A serine in a short loop between helices sits at the centre of this site on Pla110_34270, a UPF0235 protein from Planctomycetaceae. A 93-residue minibinder surrounds it with side chains from its first two helices. The structures here are computed, and every effect on binding is a prediction drawn from them, not a measurement.

Target: MLLPTISDHPDGLILPLKVSPKAKRNGVTGIHDDQLKISVTAVPEKGKANLAVLKLLAKELSIARSQLEILRGDTSPQKQVLLRNISRDELESQLTSLLQE

Starting binder: SRYEGLTPEEVRELFEEQRRRVIEVQESYIREDEDATLEELYEFVEKSVRHYFKDIPGITEEAIERQIRELSAIAEERYEEVQREREEERRRQ

Predicted complex (target, then binder):
């Protein structure tokens, strides 16, 4: 379908990501294997790509960065991000708008 | 729509809540993205206002544009304050 698989968590929602570091530009690039594809220009070392991913998500979803936490995949291109204080309907609306561009 | 069946008072309360949400997210952006420019902040504010206000019953483009102007002015003032705080901290170090 058009959206990544969003899972429930006691503290919010889990958004699965597939991250490509060292890309030409930062951006959301589509869906891969039910994961949200994200490109970042940052190198993959020592949390730089992770910081870039969280900044990009906060910006693109119009949410505060404190609402985001990487739960799994600190050193992996496949990551799970926790989103706090956002309903499933709101997140799906944001992702739909984002993926239609 | 997420907001069906609201009374006029509830619509006004929703409007103020969405305004507060935009203020919160612009504050987060200002404080957490040290490299953001004022131009990028204005773009973020506009995008955020359009997102949070789009489903308010009866919302008009005119109302959205007014909020963009108002919240951008608030964001700019906060941006300048935070930049001054950062500059002062650098001088102490």
């Amino acid at each position: 379908m058009l959206l990544p698989t969003i899972s429930d968590h006691p503290d919010g929602l889990i958004l699965p990501l597939k991250v490509s570091p060292k890309a030409k530009r930062n951006g959301v690039t589509g869906i891969h294997d039910d994961q949200l594809k994200i490109s970042v220009t940052a190198v993959p070392e020592k949390g730089k790509a992770n910081l870039a991913v969280l900044k990009l998500l906060a910006k693109e979803l119009s949410i505060a960065r404190s609402q985001l936490e990487i739960l799994r995949g600190d050193t992996s291109p496949q990551k799970q991000v926790l989103l706090r204080n956002i309903s499933r309907d709101e997140l799906e609306s944001q992702l739909t708008s984002l993926l239609q561009e | 729509s997420r907001y069906e069946g609201l009374t006029p008072e509830e619509v006004r309360e929703l409007f103020e809540e969405q305004r507060r949400r935009v203020i919160e997210v612009q504050e987060s952006y200002i404080r957490e993205d040290e490299d953001a420019t004022l131009e990028e902040l204005y773009e973020f504010v506009e995008k955020s206002v359009r997102h949070y206000f789009k489903d308010i019953p009866g919302i008009t483009e005119e109302a959205i544009e007014r909020q963009i102007r108002e919240l951008s002015a608030i964001a700019e003032e906060r941006y300048e304050e935070v930049q001054r705080e950062r500059e002062e901290e650098r001088r102490r170090q």

That serine is the target's Ser62, and its loop continues through Ile63 and Ala64. The target's Lys59, Glu60 and Arg65 flank the loop, with Glu90 and Gln94 on a nearby helix. Each mutant is made from the current lead, the best design so far, and every swap is in the binder.

## Mutant 1: position 32

Glu32 to Arg reverses the charge of a helix 1 residue that forms a salt bridge with the target's Arg65. The swap is predicted to weaken binding greatly. The binder has no reliable placement, plausibly because the two arginines repel.

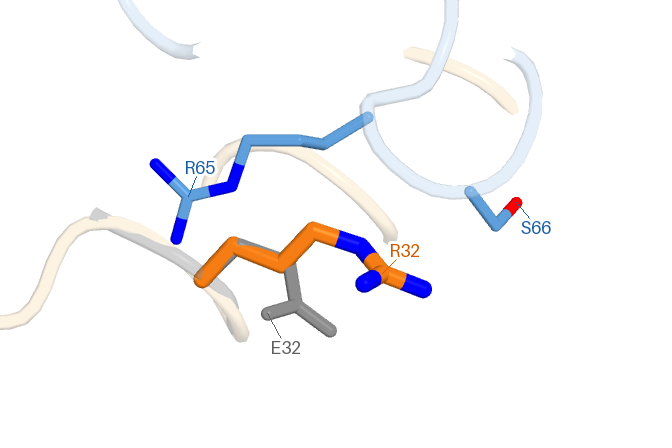
Glu32 to Arg on the earlier pose, with the old side chain gray, the new one orange, and the target's Arg65 and Ser66 blue. Dashes in these pictures mark polar contacts in a single prediction; the description keeps to bonds found in a majority of the models.

## Mutant 2: positions 47 and 51

Lys47 to Asn and His51 to Thr alter helix 2, where the lysine hydrogen-bonds to the target's Glu60 backbone and the histidine to its Gln94. This mutant is far inferior by the score. No convincing complex forms; the shorter side chains may not reach those partners, though either swap could be responsible.

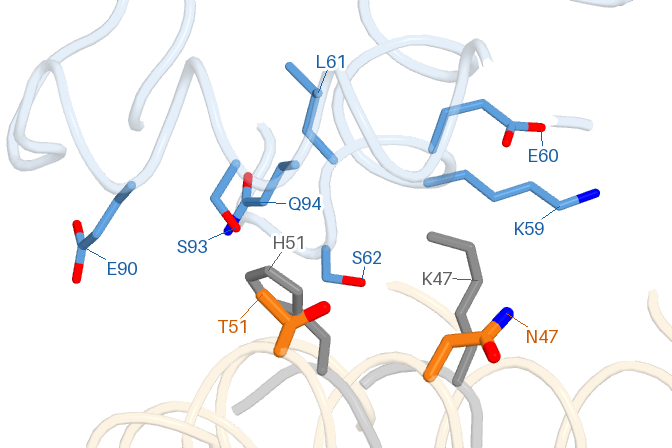
Lys47 to Asn and His51 to Thr, near the target's Glu60, Ser62 and Gln94.

## Mutant 3: positions 25 and 52

Val25 to Ala comes with Tyr52 to Asn. The valine lies against the target's Ser62, Ile63 and Ala64, while the tyrosine touches Ser62 and hydrogen-bonds to its backbone. The result is expected to be a much weaker binder. Its position is uncertain, perhaps because both helices lose bulk over the loop.

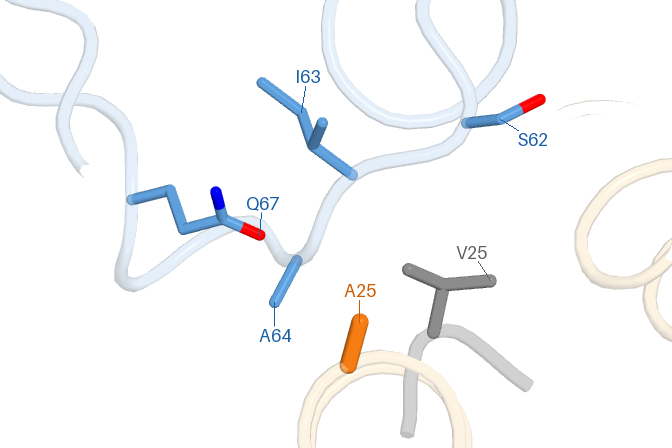
Val25 to Ala, beside the target's Ser62, Ile63, Ala64 and Gln67.

## Mutant 4: positions 28 and 48

Ser28 to Asp changes a residue that touches the target's Ala64 and hydrogen-bonds to its Arg65 backbone, and Ser48 to Ala changes one bonded to its Ser62. Together they are predicted to weaken binding sharply. With no dependable model of the complex, a crowded carboxylate and a missing hydroxyl are both possible causes.

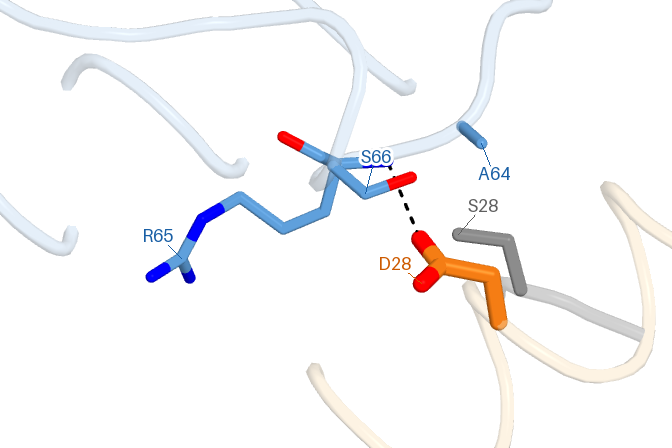
Ser28 to Asp, with the target's Ala64, Arg65 and Ser66.

## Mutant 5: positions 2 and 32

Arg2 to Thr and Glu32 to Asp replace residues salt-bridged to the target's Glu90 and Arg65, respectively. The mutant is about level by the score, so the starting design remains the current lead. Thr2 makes no lasting contact, while Asp32 rests against Arg65 and gains a backbone hydrogen bond to the target's Lys55. Either the bridges contribute little or the new bond compensates.

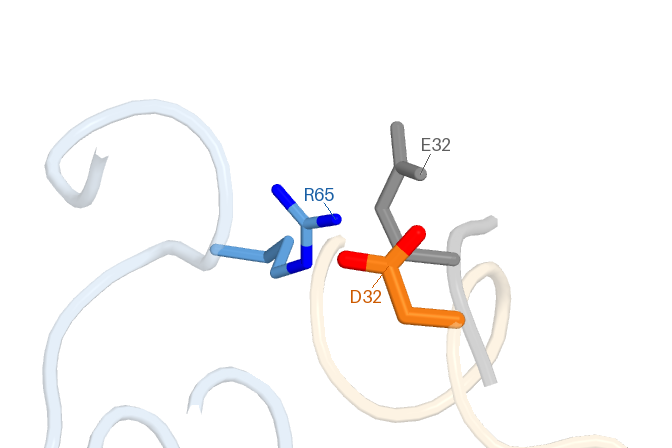
Glu32 to Asp, beside the target's Arg65.

## Mutant 6: positions 2 and 28

Arg2 to Glu changes the loop residue paired with the target's Glu90, and Ser28 to Ala the one bonded to its Arg65 backbone. A weaker binder is expected. Glu2 finds no steady partner, and Ala28 keeps only its contact with the target's Ala64. The binder's Glu32 gains hydrogen bonds, but its Val25 and Tyr52 stop packing against the target's Ser62, and its Lys47 releases the target's Glu60. That looser hold may explain the decline.

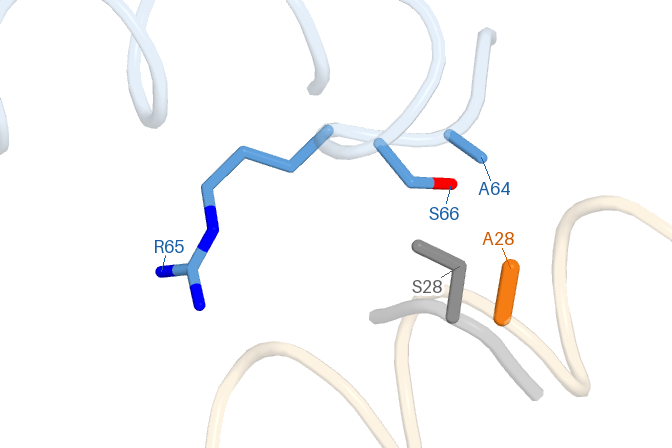
Ser28 to Ala, near the target's Ala64, Arg65 and Ser66.

## Mutant 7: positions 18 and 55

Gln18 to Lys in helix 1 and Asp55 to Met in a loop involve residues with no steady target contact. The pair is predicted to strengthen binding, and this mutant becomes the current lead. Neither new residue holds the target either, so their contacts do not explain the gain.

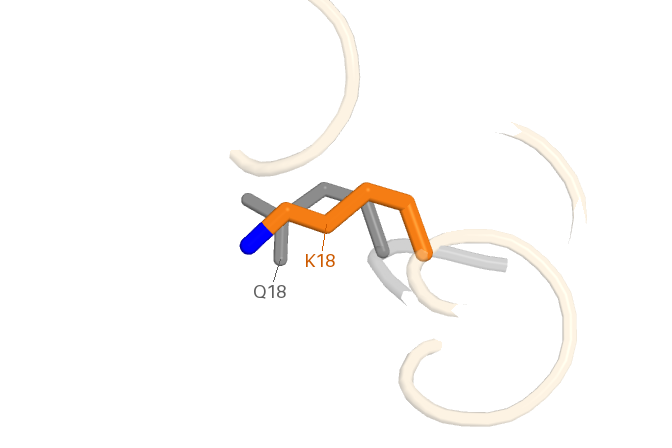
Gln18 to Lys, with no target residue close enough to draw.

## Mutant 8: positions 32 and 51

Glu32 to Asp is combined with His51 to Asn. In the current lead, the glutamate leans on the target's Arg65 and the histidine hydrogen-bonds to its Glu90 and Gln94. The mutant is inferior by the score. The binder shifts, bringing Asp32 to the target's Ser66 and Asn51 to its Glu60 backbone and Ser62. New salt bridges form elsewhere, but the binder's Val25 leaves the target's Ser62 and Ile63, which may cost more than they return.

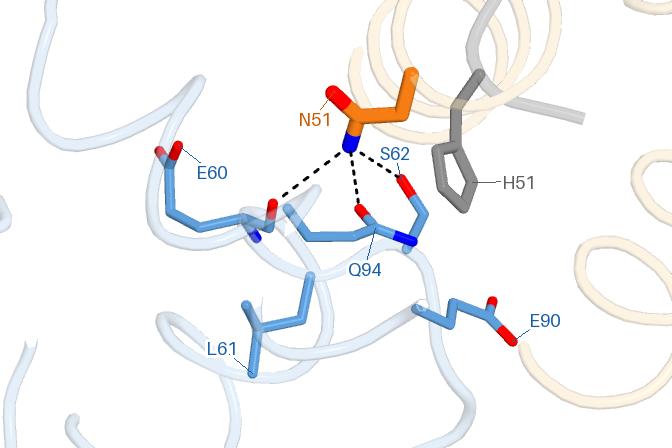
His51 to Asn, among the target's Glu60, Ser62, Glu90 and Gln94.

## Mutant 9: positions 33 and 48

Asp33 to Asn alters a loop residue with no regular partner, and Ser48 to Thr one that hydrogen-bonds to the target's Ser62. Predicted binding is essentially unchanged, and neither swap is kept. Thr48 retains the bond and also presses against Ser62, while the binder's Lys47 reaches the target's Lys59 backbone, without evident net benefit.

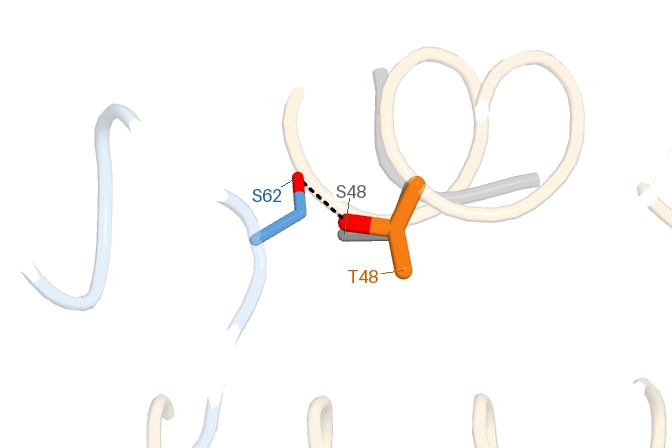
Ser48 to Thr, next to the target's Ser62.

## Mutant 10: position 52

Tyr52 to His replaces the residue that hydrogen-bonds to the target's Ser62 backbone. This swap alone is predicted to weaken binding severely. No trustworthy arrangement emerges, and histidine is probably too short to put a polar group where the tyrosine hydroxyl sits.

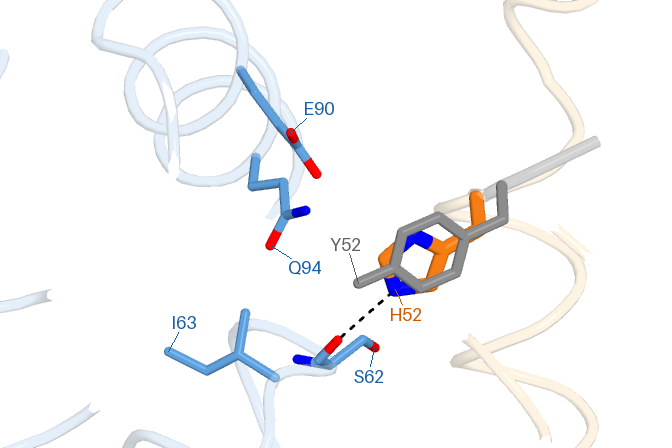
Tyr52 to His, with the target's Ser62, Ile63, Glu90 and Gln94.

## Mutant 11: positions 32 and 48

Glu32 to Asp and Ser48 to Thr now come together, at residues meeting the target's Arg65 and Ser62, respectively. The mutant is superior by the score and becomes the current lead. Asp32 stays against Arg65 and adds a backbone hydrogen bond to the target's Lys55. Thr48 both bonds to and packs against Ser62, which also gains a hydrogen bond from the binder's Lys47. Threonine's methyl may tighten the fit, but neither swap brings a gain in its earlier pairings, so the credit belongs to the combination.

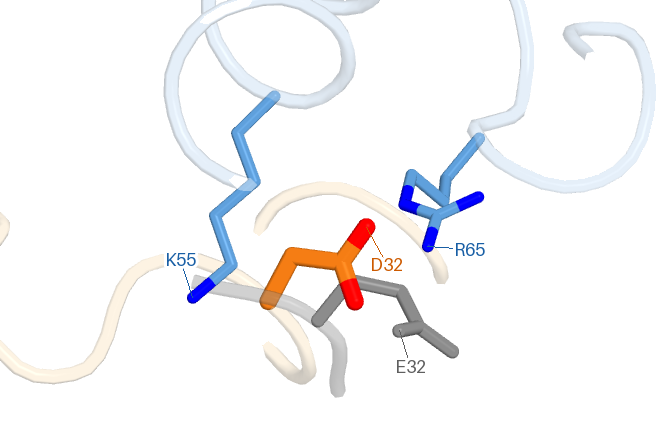
Glu32 to Asp, near the target's Lys55 and Arg65.

## Mutant 12: position 47

Lys47 to Tyr changes a side chain hydrogen-bonded to the target's Glu60 backbone and Ser62. A far weaker binder is expected. The model cannot place it with confidence; a rigid, neutral ring presumably cannot mimic a flexible amine beside an acidic residue.

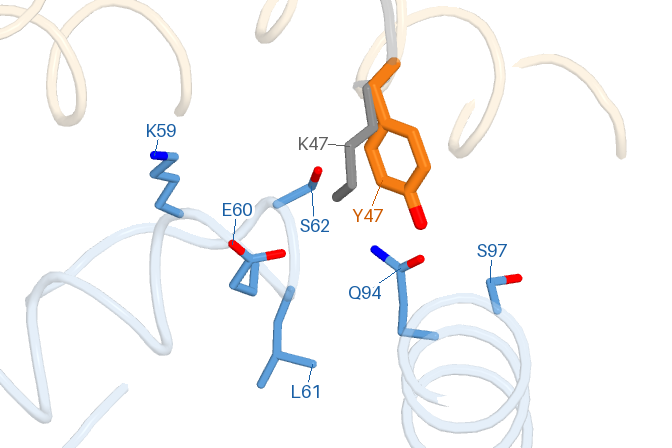
Lys47 to Tyr on the earlier pose, near the target's Lys59, Glu60 and Ser62.

## Mutant 13: positions 44 and 52

Phe44 to Arg replaces a ring lying on the target's Lys59 and Ser62, and Tyr52 to Phe replaces one bonded to its Ser62 backbone. By the score, the mutant is greatly inferior. It has no well-defined binding position. Positive charge beside Lys59 or loss of the tyrosine hydroxyl could each account for that.

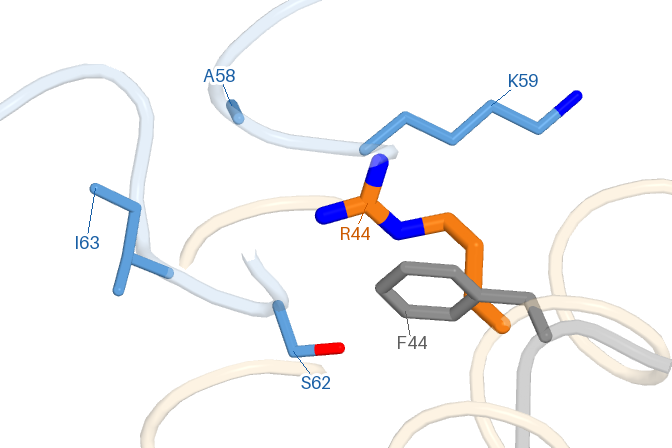
Phe44 to Arg, with the target's Ala58, Lys59, Ser62 and Ile63.

## Mutant 14: positions 2 and 32

Arg2 to Leu accompanies Asp32 to Asn. The arginine now only grazes the target's Ser87, whereas the aspartate engages its Lys55 and Arg65. These swaps are predicted to weaken binding substantially, leaving no credible complex. Losing negative charge near those basic residues seems the likelier cause, though it is not isolated.

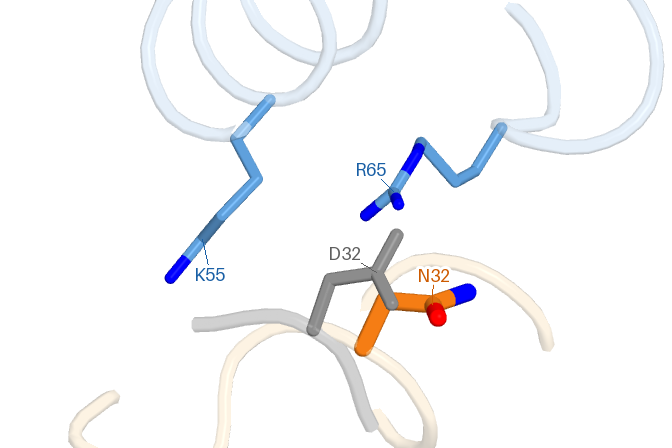
Asp32 to Asn, beside the target's Lys55 and Arg65.

## Mutant 15: position 33

Asp33 to Asn is tried alone, at a loop position still without steady target contact. The mutant is expected to be a stronger binder and takes over as the current lead. Asn33 just brushes the target's Lys59, while the binder's Asp32 and Lys47 lose their hydrogen bonds to the target's Lys55 and Ser62. These contacts offer no clear reason, and comparison with mutant 9 suggests the effect depends on the rest of the sequence.

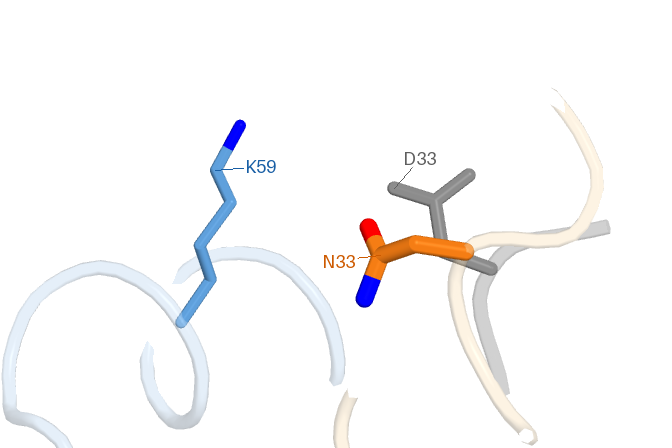
Asp33 to Asn, near the target's Lys59.

## Mutant 16: positions 48 and 51

Thr48 to Gln changes a partner of the target's Ser62, and His51 to Tyr a partner of its Glu90 and Gln94. The pair is predicted to weaken binding by a wide margin. Placement becomes unreliable, possibly because one or both larger side chains crowd helix 2 off the surface.

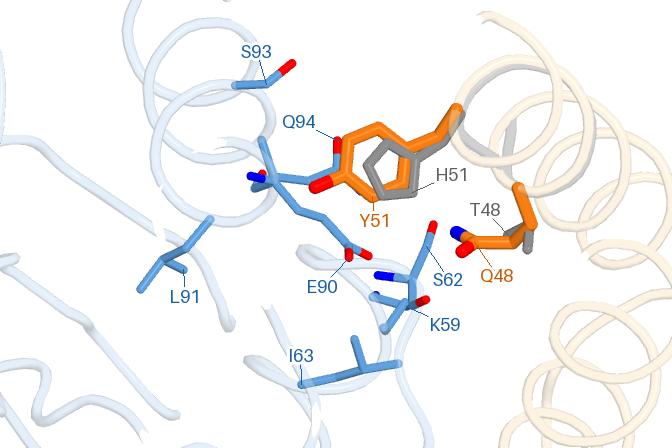
Thr48 to Gln and His51 to Tyr on the earlier pose, with the target's Ser62, Glu90 and Gln94.

## Mutant 17: position 25

Val25 to Ala, on its own, replaces the side chain covering the target's Ser62 and Ile63. The result is far inferior by the score. Ala25 reaches only Ile63, the binder's Tyr52 stops packing against Ser62, and its Arg21 loses a hydrogen bond to the target's Gln67. New contacts with the target's Asn85 and Glu90 do not compensate, suggesting that valine's methyl groups help seat the loop.

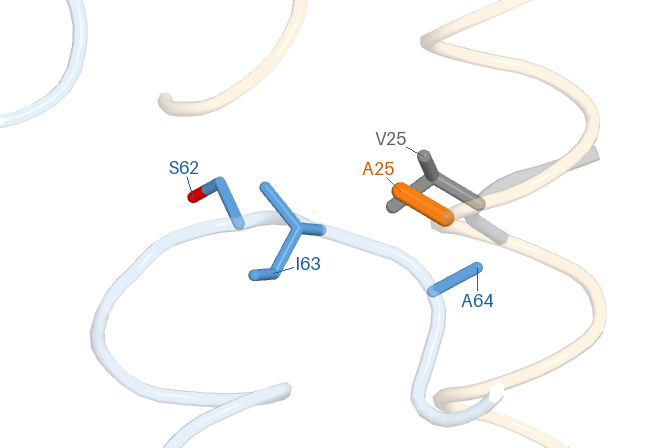
Val25 to Ala, with the target's Ser62, Ile63 and Ala64.

## Mutant 18: positions 21 and 47

Arg21 to Ser changes the residue bonded to the target's Gln67, and Lys47 to Leu one that holds its Glu60 by a salt bridge and a hydrogen bond to the backbone. This is expected to be a much weaker binder. No firm pose results, probably because serine lacks the reach, leucine lacks the amine, or both.

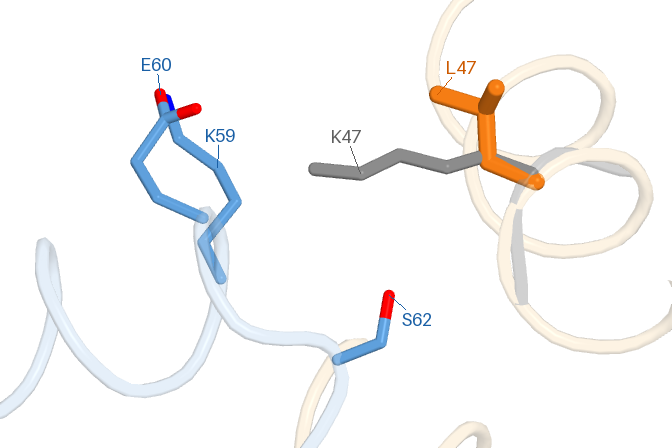
Lys47 to Leu on the earlier pose, beside the target's Lys59, Glu60 and Ser62.

## What the target wants

The best design is mutant 15, which carries Gln18 to Lys, Glu32 to Asp, Asp33 to Asn, Ser48 to Thr and Asp55 to Met. Its interface is confidently modelled, and it is expected to be a far stronger binder than the start.

Final binder: SRYEGLTPEEVRELFEEKRRRVIEVQESYIRDNEDATLEELYEFVEKTVRHYFKMIPGITEEAIERQIRELSAIAEERYEEVQREREEERRRQ

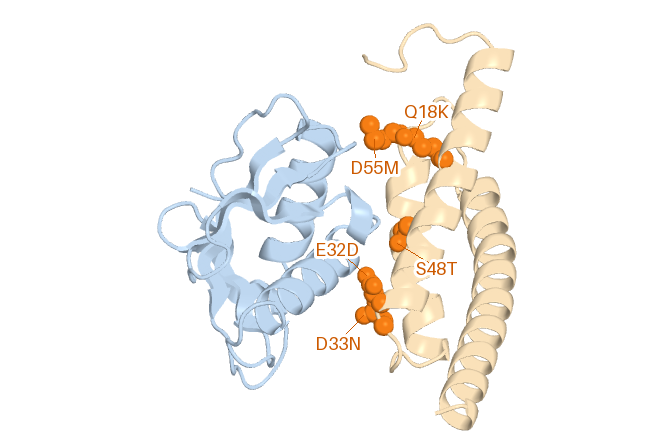
The final complex, with the target pale blue, the binder pale orange and side chains that differ from the start as orange spheres.

The predictions favor a close enclosure of the target's Ser62 loop. On the binder, that means a branched hydrophobic valine at 25, a small hydroxyl-bearing residue at 48 and tyrosine at 52 to reach the loop's backbone. Beside them, a flexible lysine at 47 meets the target's Glu60, and an acid at 32 faces its Arg65. The binder's Arg21, Ser28, Phe44 and His51 also look worth keeping, although they are tested only in paired swaps.

The same predictions argue against shrinking the binder's Val25 or Tyr52, putting positive charge at 32, or replacing Lys47 with an uncharged residue. Extra bulk at 48 and 51 together also fares badly. The modelled gains come from conservative swaps at the interface and from positions with little or no target contact, where the reason remains unclear.